# Reading an antibody interface on an ATP synthase subunit

The starting design is an antibody Fv modelled against an ATP synthase F1 delta/epsilon subunit N-terminal domain-containing protein. Every structure and outcome here comes from prediction, with no binding measured.

Target: MHLEIVTPEASLVSGEVESVTVPGANGPFQMLNNHAAIVSTLVKGEVKFLGNPSIAEGYENKLSKDKDGKWVMEINSGTVQMADNKIIVLAD

Starting design: VH: EVQLVESGGGVVQPGGSLRLSCVASGFTFRRSEINWVRQAPGKGLEWVAFVRFSEASKYYAESVRGRFTISRDDSKNTVFLQMDSLRPEDTAIYYCAKLSIFKFPDYSSIAFEHWGQGTLVTVSS VL: QSALTQPASVSGSPGQSITISCTGTSSDIERYPPLSWYRQHPGEAPKAIIFDVNKRLSGISNRFSGSKFGNTASLTISGLQAEDEADYYCAASSLLDGTLFGGGTKVTVL

The predicted pose of the binder on its target:
């Protein structure tokens, strides 16, 4: 599935991923291929994704890897939409 | 108050080009998604393109893909629509519209909360 | 490609209630859950009146209400007034794919 993570400063992440986990208002939830269409509010927490998408030059220090090899990005708030195996995260 | 002001409309021949501008004020422009929506004479609204936040996030309607290019200049609070290879069916009033995100505890919703007054493009055959 | 279907015109007398329907496929409505309504007076830009199916924008009279049943959204205007004479558009918006508009409904106040 295709992930795009966008902030006011840049499109930070763009590319193919196997999974995305986001900090929903009722706790973290994971999106995989063929997940139902949603638009959801994100709270302060971590966005995690598995794969090797493109990361914007000069922003690599905004991301880390966990012990499972997933990319991790902290956000303060945001919005996620999932449809047709495409995910966009608008992050603050 | 939010304001959006379109300019750059006019009369052109088929195959010609025009560049539209949308100048914004009254909100944090860098955090915005700006859309172009057009309306042919006596017809309904048709979404054309958007650009959001960073310029890398751009989308086009199939009817204009490859002919129109949307862009933004955050230093000028301006969105542009470069229209090339114009056709008579591109004749319309072109509006710029700001998409707002309405956040609730468990979900979000979106709508075009703010619109400009439009600029007329006429492509005469 | 799908479109949102609206009646071409609806008319009513002052003080009456009218309803404008907006019908899509299940994939249009399900894929684009945020539904909104726009009013356009002749010669003017569209103005948002309803978002998220049934929520009024700030400054919009409570005479305007929205609902959804299955694949059909509805805009109801109660206490019809001369100023309500306009074109009305439903829309399904997306952060991924842009916006799908209905064909529009001309409201005439008799």
């Amino acid at each position: 599935m295709h992930l795009e993570i966008v902030t006011p400063e840049a499109s930070l992440v763009s590319g193919e991923v196997e999974s995305v986990t986001v900090p929903g208002a009722n706790g973290p939830f994971q999106m995989l291929n063929n997940h139902a269409a949603i638009v959801s509010t994100l709270v302060k927490g971590e966005v995690k994704f598995l794969g090797n998408p493109s990361i914007a030059e000069g922003y690599e220090n905004k991301l880390s890897k966990d012990k499972d090899g997933k990319w991790v990005m902290e956000i303060n708030s945001g919005t996620v939409q999932m449809a047709d195996n495409k995910i966009i995260v608008l992050a603050d | 108050e939010v304001q959006l002001v379109e300019s750059g409309g006019g009369v052109v021949q088929p195959g010609g080009s025009l560049r539209l501008s949308c100048v914004a004020s009254g909100f944090t422009f860098r955090r915005s998604e700006i859309n172009w929506v057009r309306q042919a004479p006596g017809k309904g609204l048709e979404w054309v393109a958007f650009v959001r936040f960073s310029e890398a996030s751009k989308y086009y309607a199939e009817s204009v893909r490859g002919r129109f290019t949307i862009s933004r200049d955050d230093s000028k609070n301006t969105v542009f629509l470069q229209m090339d290879s114009l056709r008579p069916e591109d004749t319309a009033i072109y509006y710029c519209a700001k998409l707002s995100i309405f956040k609730f505890p468990d979900y979000s919703s979106i709508a075009f909360e703010h619109w400009g007054q439009g600029t007329l493009v006429t492509v005469s055959s | 490609q799908s479109a949102l279907t609206q009646p071409a015109s609806v008319s009513g007398s002052p003080g009456q209630s009218i309803t404008i329907s907006c019908t899509g496929t299940s994939s249009d409505i399900e894929r684009y859950p945020p539904l909104s309504w726009y009013r356009q007076h002749p010669g003017e830009a569209p103005k948002a009146i309803i978002f998220d199916v049934n929520k009024r924008l700030s400054g919009i009279s409570n005479r305007f209400s929205g609902s959804k049943f299955g694949n059909t959204a509805s805009l109801t205007i109660s206490g019809l007034q001369a100023e309500d004479e306009a074109d009305y558009y439903c829309a399904a918006s997306s952060l991924l794919d842009g916006t799908l508009f209905g064909g529009g409904t001309k409201v005439t106040v008799l």

Binder residues are marked HC (heavy chain) or LC (light chain), numbered sequentially along each; unmarked residues are the target's. CDR-H2 rests on V6, T7, A10 and L90, while CDR-H3 hydrogen-bonds to T41. CDR-L3 covers strand residues Q81, A83, K86, I88 and L90.

## Design 1

HC R52 in CDR-H2 packs against L90. What does HC R52E do?

Result: It is predicted to be very harmful, leaving no reliable pose. Glutamate is shorter and may both lose the packing and repel nearby E4.

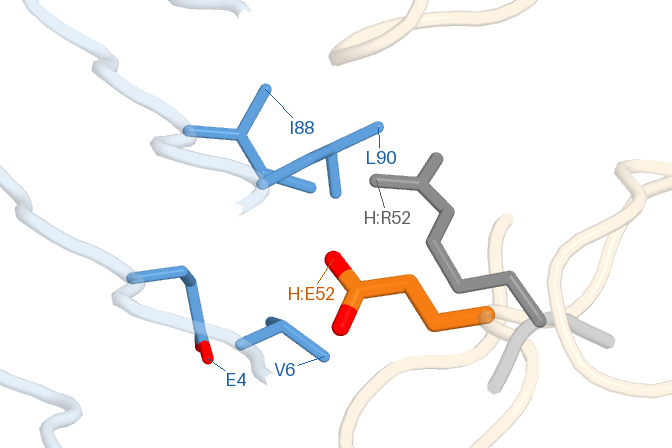
HC R52E near E4, V6 and L90, with the old side chain gray, the new orange and target residues blue. Only one of the repeated predictions is pictured each time, with dashes for its possible hydrogen bonds; the description keeps to bonds found in a majority of the models.

## Design 2

HC F53 lies against V6, T7 and L90. How does HC F53Y fare?

Result: The mutation is predicted to be harmless, but no improvement, and is not kept. Tyrosine retains those contacts and adds P8, while HC R52 reaches V6 and HC A56 meets V6 and S11. Either aromatic ring seems to suit this patch.

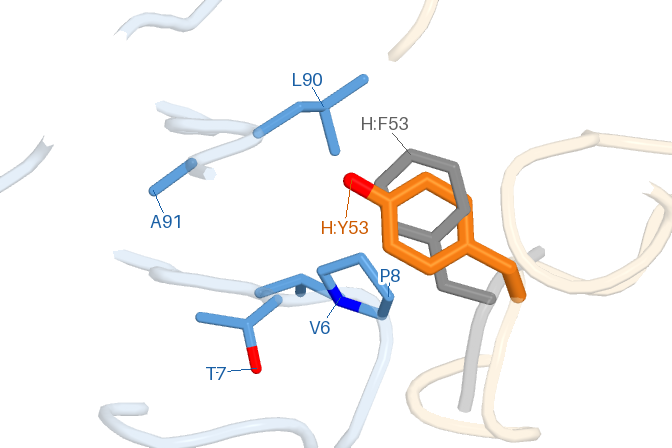
HC F53Y beside V6, T7, P8 and L90.

## Design 3

HC R30 in CDR-H1 grazes P8 and E9, and HC S57 grazes E4. What follows from HC R30S + HC S57E?

Result: This design is less likely to bind, by the model, and its placement is uncertain. Removing a positive charge near E9 or adding a negative one near E4 could be responsible.

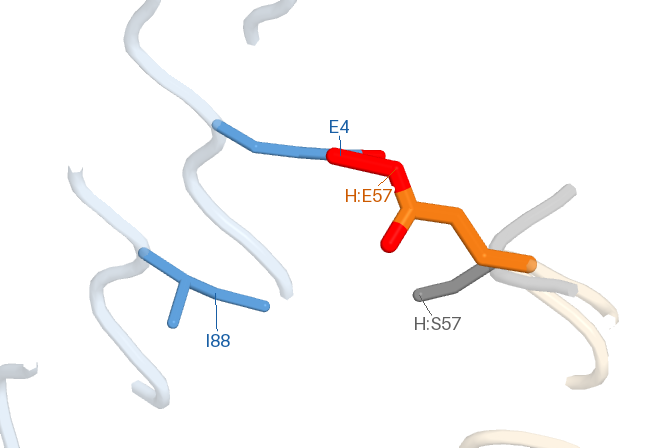
HC S57E near E4 and I88.

## Design 4

LC L96 packs against Q81, A83, K86 and I88, while LC D97 sits near the like-charged D84. What about LC L96I + LC D97S?

Result: The pair is expected neither to help nor to hurt, and is dropped. Isoleucine keeps the same partners, and serine has no steady contact. Removing the apparent repulsion brings no net gain here.

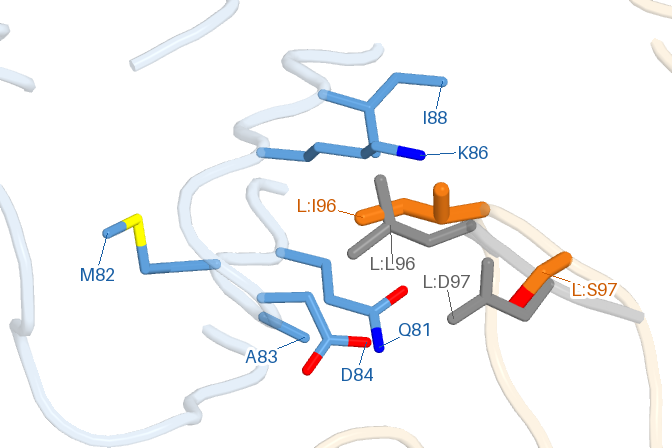
LC L96I + LC D97S near Q81, A83, D84, K86 and I88.

## Design 5

HC F104 in CDR-H3 hydrogen-bonds to T41 through its backbone. Does HC F104M matter?

Result: The change is predicted to be harmless, and the current lead stays. Methionine makes no lasting contact, and HC S54 loses A10, suggesting that neither interaction is essential.

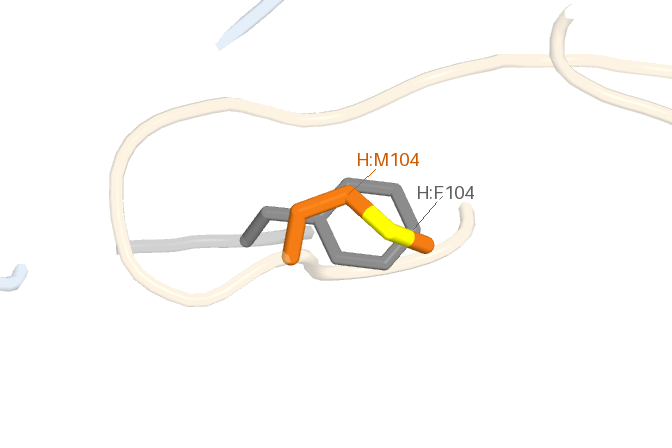
HC F104M, with the old binder laid onto the new pose and no target residue close enough to draw.

## Design 6

HC D106 brushes A25, N26 and S40, and LC R31 forms a salt bridge with D84. LC L95 packs against Q81 and L90, its backbone bonding to Q81. How does HC D106N + LC R31L + LC L95G fare?

Result: The model finds it far less likely to bind and cannot place it reliably. Losing the salt bridge or the leucine's packing could explain this, but the effects cannot be separated.

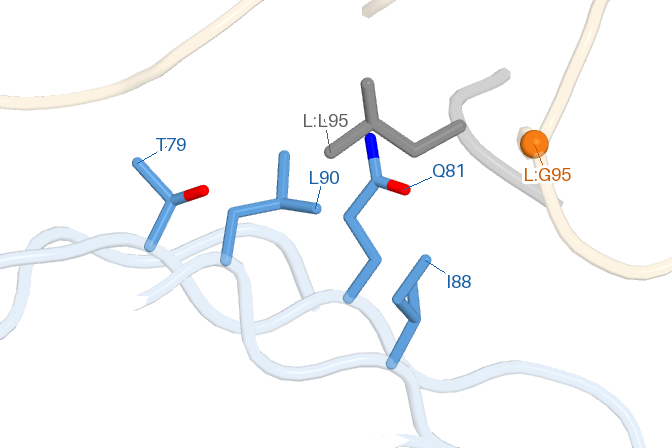
LC L95G beside T79, Q81, I88 and L90.

## Design 7

HC R52 and LC L95 both touch L90, and HC D106 lies lightly against the target near N26. What does HC R52D + HC D106S + LC L95I do?

Result: These mutations are expected to hurt badly, and no dependable pose emerges. An acid at HC 52 echoes design 1, though the other changes may contribute.

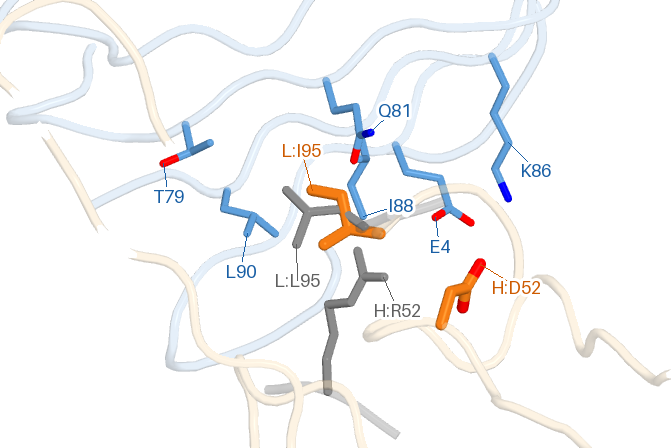
LC L95I and HC R52D near E4, Q81, I88 and L90.

## Design 8

HC K103 skims T41, G78 and T79, and LC E30 skims A37. What is the effect of HC K103T + LC E30L?

Result: The pair is predicted to be harmless, without displacing the current lead. Threonine packs against T41, while leucine still only grazes A37. Neither charge appears essential in this setting.

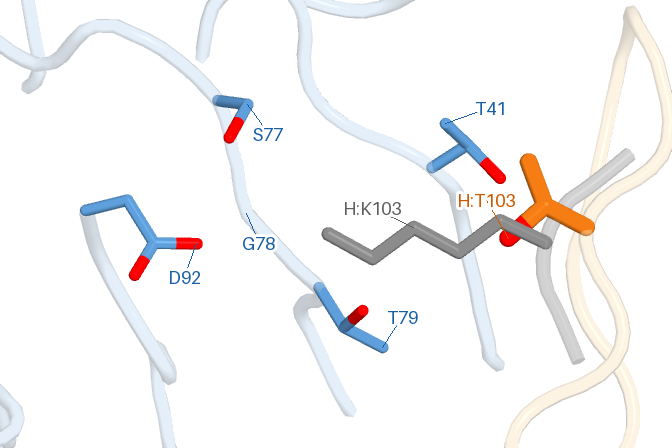
HC K103T near T41, G78 and T79.

## Design 9

HC S108 hydrogen-bonds to T41, and LC S94 to Q81. What happens with HC S108I + LC S94L?

Result: Binding is much less likely, by the model, with no trustworthy pose. The larger side chains may crowd the interface, and the bond to Q81 may be missed. Either mutation could be responsible.

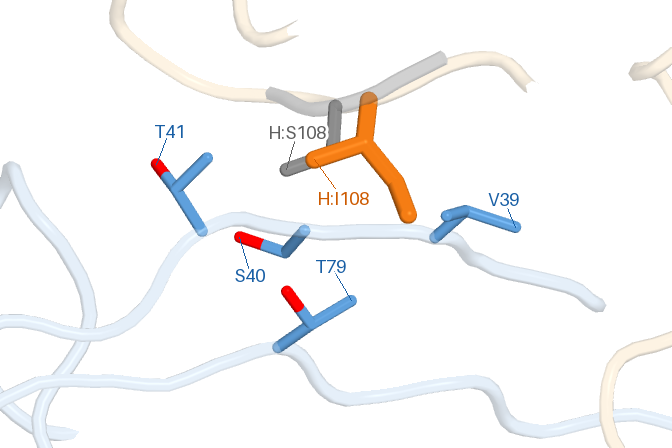
HC S108I beside V39, S40, T41 and T79.

## Design 10

LC L95 and LC L96 together cover Q81, A83, K86, I88 and L90. How does LC L95V + LC L96I fare?

Result: It is predicted to be strongly harmful, and the pose becomes unreliable. Since design 4 tolerates LC L96I, suspicion falls on LC L95V. Valine is shorter and branches next to the backbone, so it may fit poorly over Q81 and L90.

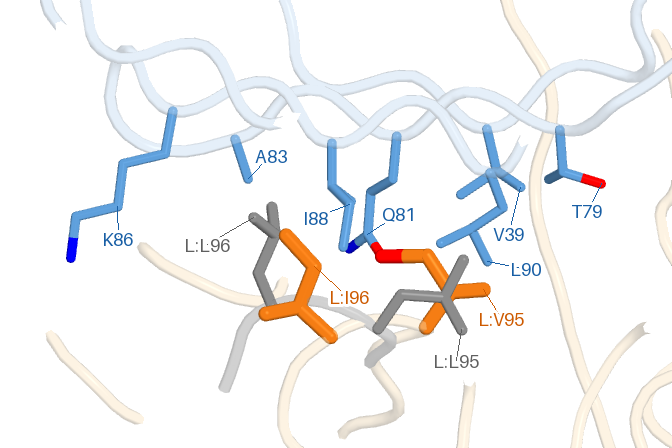
LC L95V + LC L96I near Q81, A83, K86, I88 and L90.

## Design 11

HC Y107 hydrogen-bonds to T41 through its backbone. What does HC Y107S do?

Result: The mutation is expected to help, and this becomes the current lead. Serine keeps the backbone bond. Shedding the ring may let CDR-H3 settle closer to the V39–T41 strand.

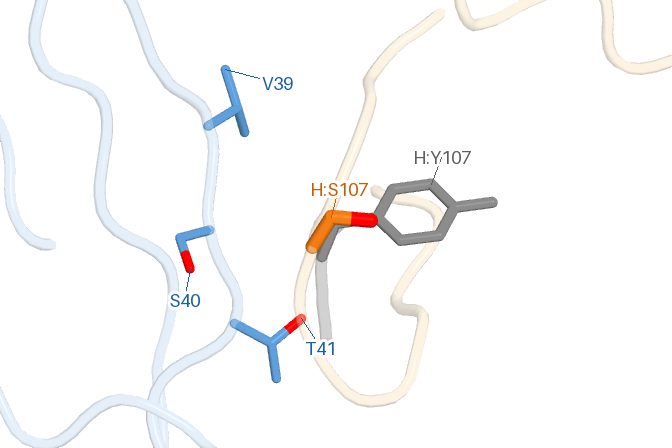
HC Y107S beside V39, S40 and T41.

## Design 12

In the current lead, HC S108 packs against V39 and S40, pairs backbones with V39 and hydrogen-bonds to T41. LC S93 has no steady contact. What about HC S108A + LC S93T?

Result: This design is more likely to bind, by the model, and both mutations carry forward. Alanine keeps the packing and backbone pairing but loses the T41 bonds, while threonine stays off the target. Small size may matter more than a hydroxyl at HC 108, though the contacts do not explain the gain.

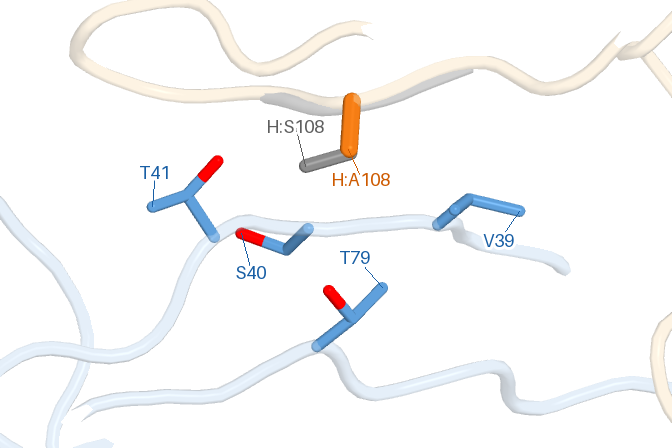
HC S108A beside V39, S40, T41 and T79.

## Design 13

HC R52 packs against L90, HC S54 brushes P8, E9 and A10, and LC D97 now forms a salt bridge with K86. What follows from HC R52A + HC S54G + LC D97P?

Result: The combination is predicted to be very harmful, with no credible pose, and is discarded. Losing the arginine's reach is a plausible cause, as in designs 1 and 7. The broken salt bridge or altered loop shapes could also matter.

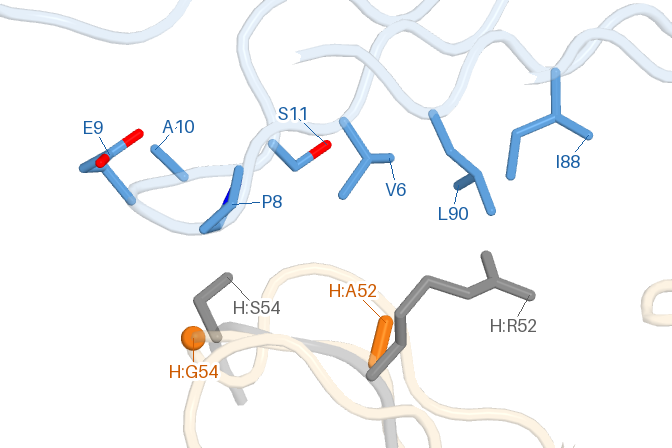
HC S54G and HC R52A near V6, P8, A10 and L90, with the variant laid onto the earlier design's pose.

## Design 14

HC F53 contacts V6, T7, P8 and L90, HC D106 grazes A25, N26 and S40, and LC E30 has no steady partner. How does HC F53Y + HC D106P + LC E30G fare?

Result: The trio is expected to help greatly and becomes the current lead. Proline packs against N26 and pairs its backbone with T41. HC P105 also meets T41, and HC K103 bonds to the G78 backbone. Tyrosine keeps its partners except L90, and glycine makes no steady contact. Since HC F53Y alone changes little in design 2, proline may be bracing CDR-H3 in a useful shape, but its effect is not isolated.

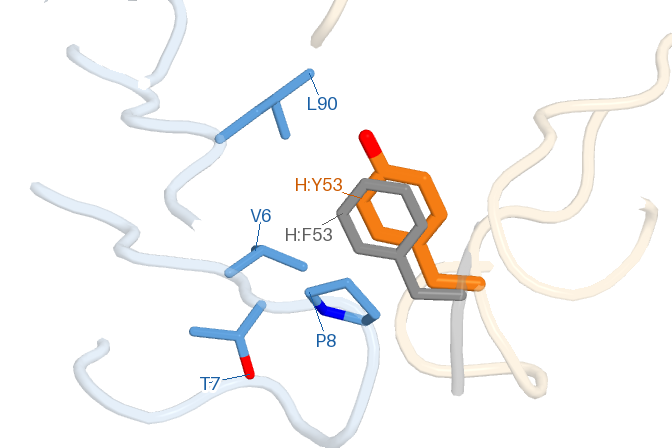
HC F53Y beside V6, T7, P8 and L90.

## Design 15

HC F112 in CDR-H3 has no steady target contact, while LC P34 in CDR-L1 packs against V39. What does HC F112L + LC P34A do?

Result: The pair is predicted to be helpful and is kept. Neither new residue holds a contact, but LC P33 gains Q81 and A83. CDR-L1 may be repositioning, with either mutation contributing.

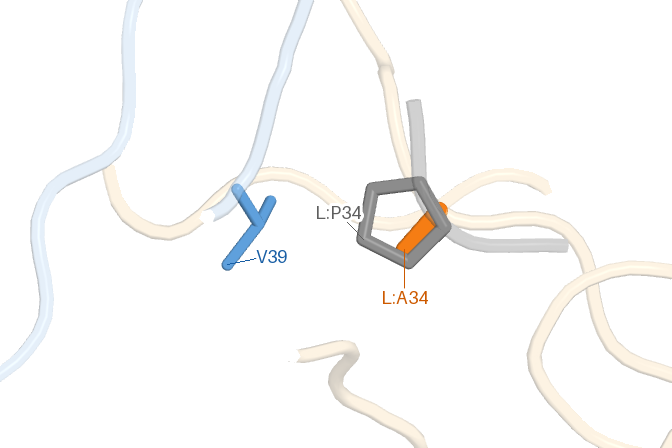
LC P34A near V39.

## What this target wants

Design 15 is the best overall, confidently placed and far more likely to bind than the start, by the model. It carries HC F53Y + D106P + Y107S + S108A + F112L and LC E30G + P34A + S93T.

Final design: VH: EVQLVESGGGVVQPGGSLRLSCVASGFTFRRSEINWVRQAPGKGLEWVAFVRYSEASKYYAESVRGRFTISRDDSKNTVFLQMDSLRPEDTAIYYCAKLSIFKFPPSASIALEHWGQGTLVTVSS VL: QSALTQPASVSGSPGQSITISCTGTSSDIGRYPALSWYRQHPGEAPKAIIFDVNKRLSGISNRFSGSKFGNTASLTISGLQAEDEADYYCAATSLLDGTLFGGGTKVTVL

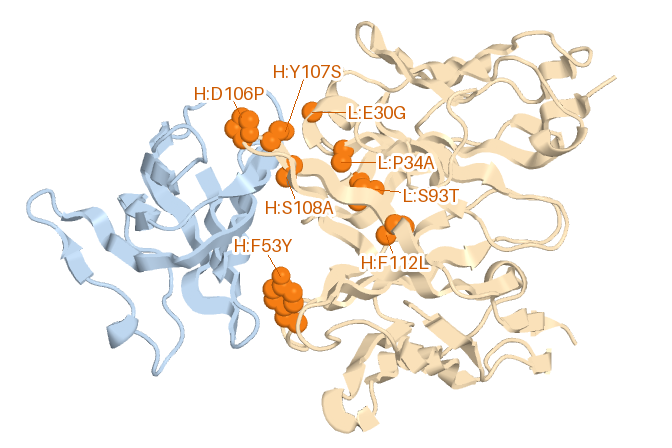
The final complex, with the target pale blue, the binder pale orange and side chains that differ from the start as orange spheres.

The predictions favor a CDR-H3 that meets V39–T41 through backbone hydrogen bonds, with proline at HC 106 and small side chains at HC 107 and 108. Around V6–P8 and L90, they favor an aromatic ring at HC 53 and arginine at HC 52.

Over Q81, I88 and L90, they favor leucine at LC 95, flanked by hydrogen-bonding LC S94 and by leucine or isoleucine at LC 96. LC P33 adds nonpolar packing, while salt bridges from HC R31 to D92 and LC D97 to K86 complete the modelled interface.

The predictions argue against acids near E4 and against replacing HC R52. On evidence from combined mutations only, they also discourage replacing LC L95 or adding bulk at HC 108 and LC 94.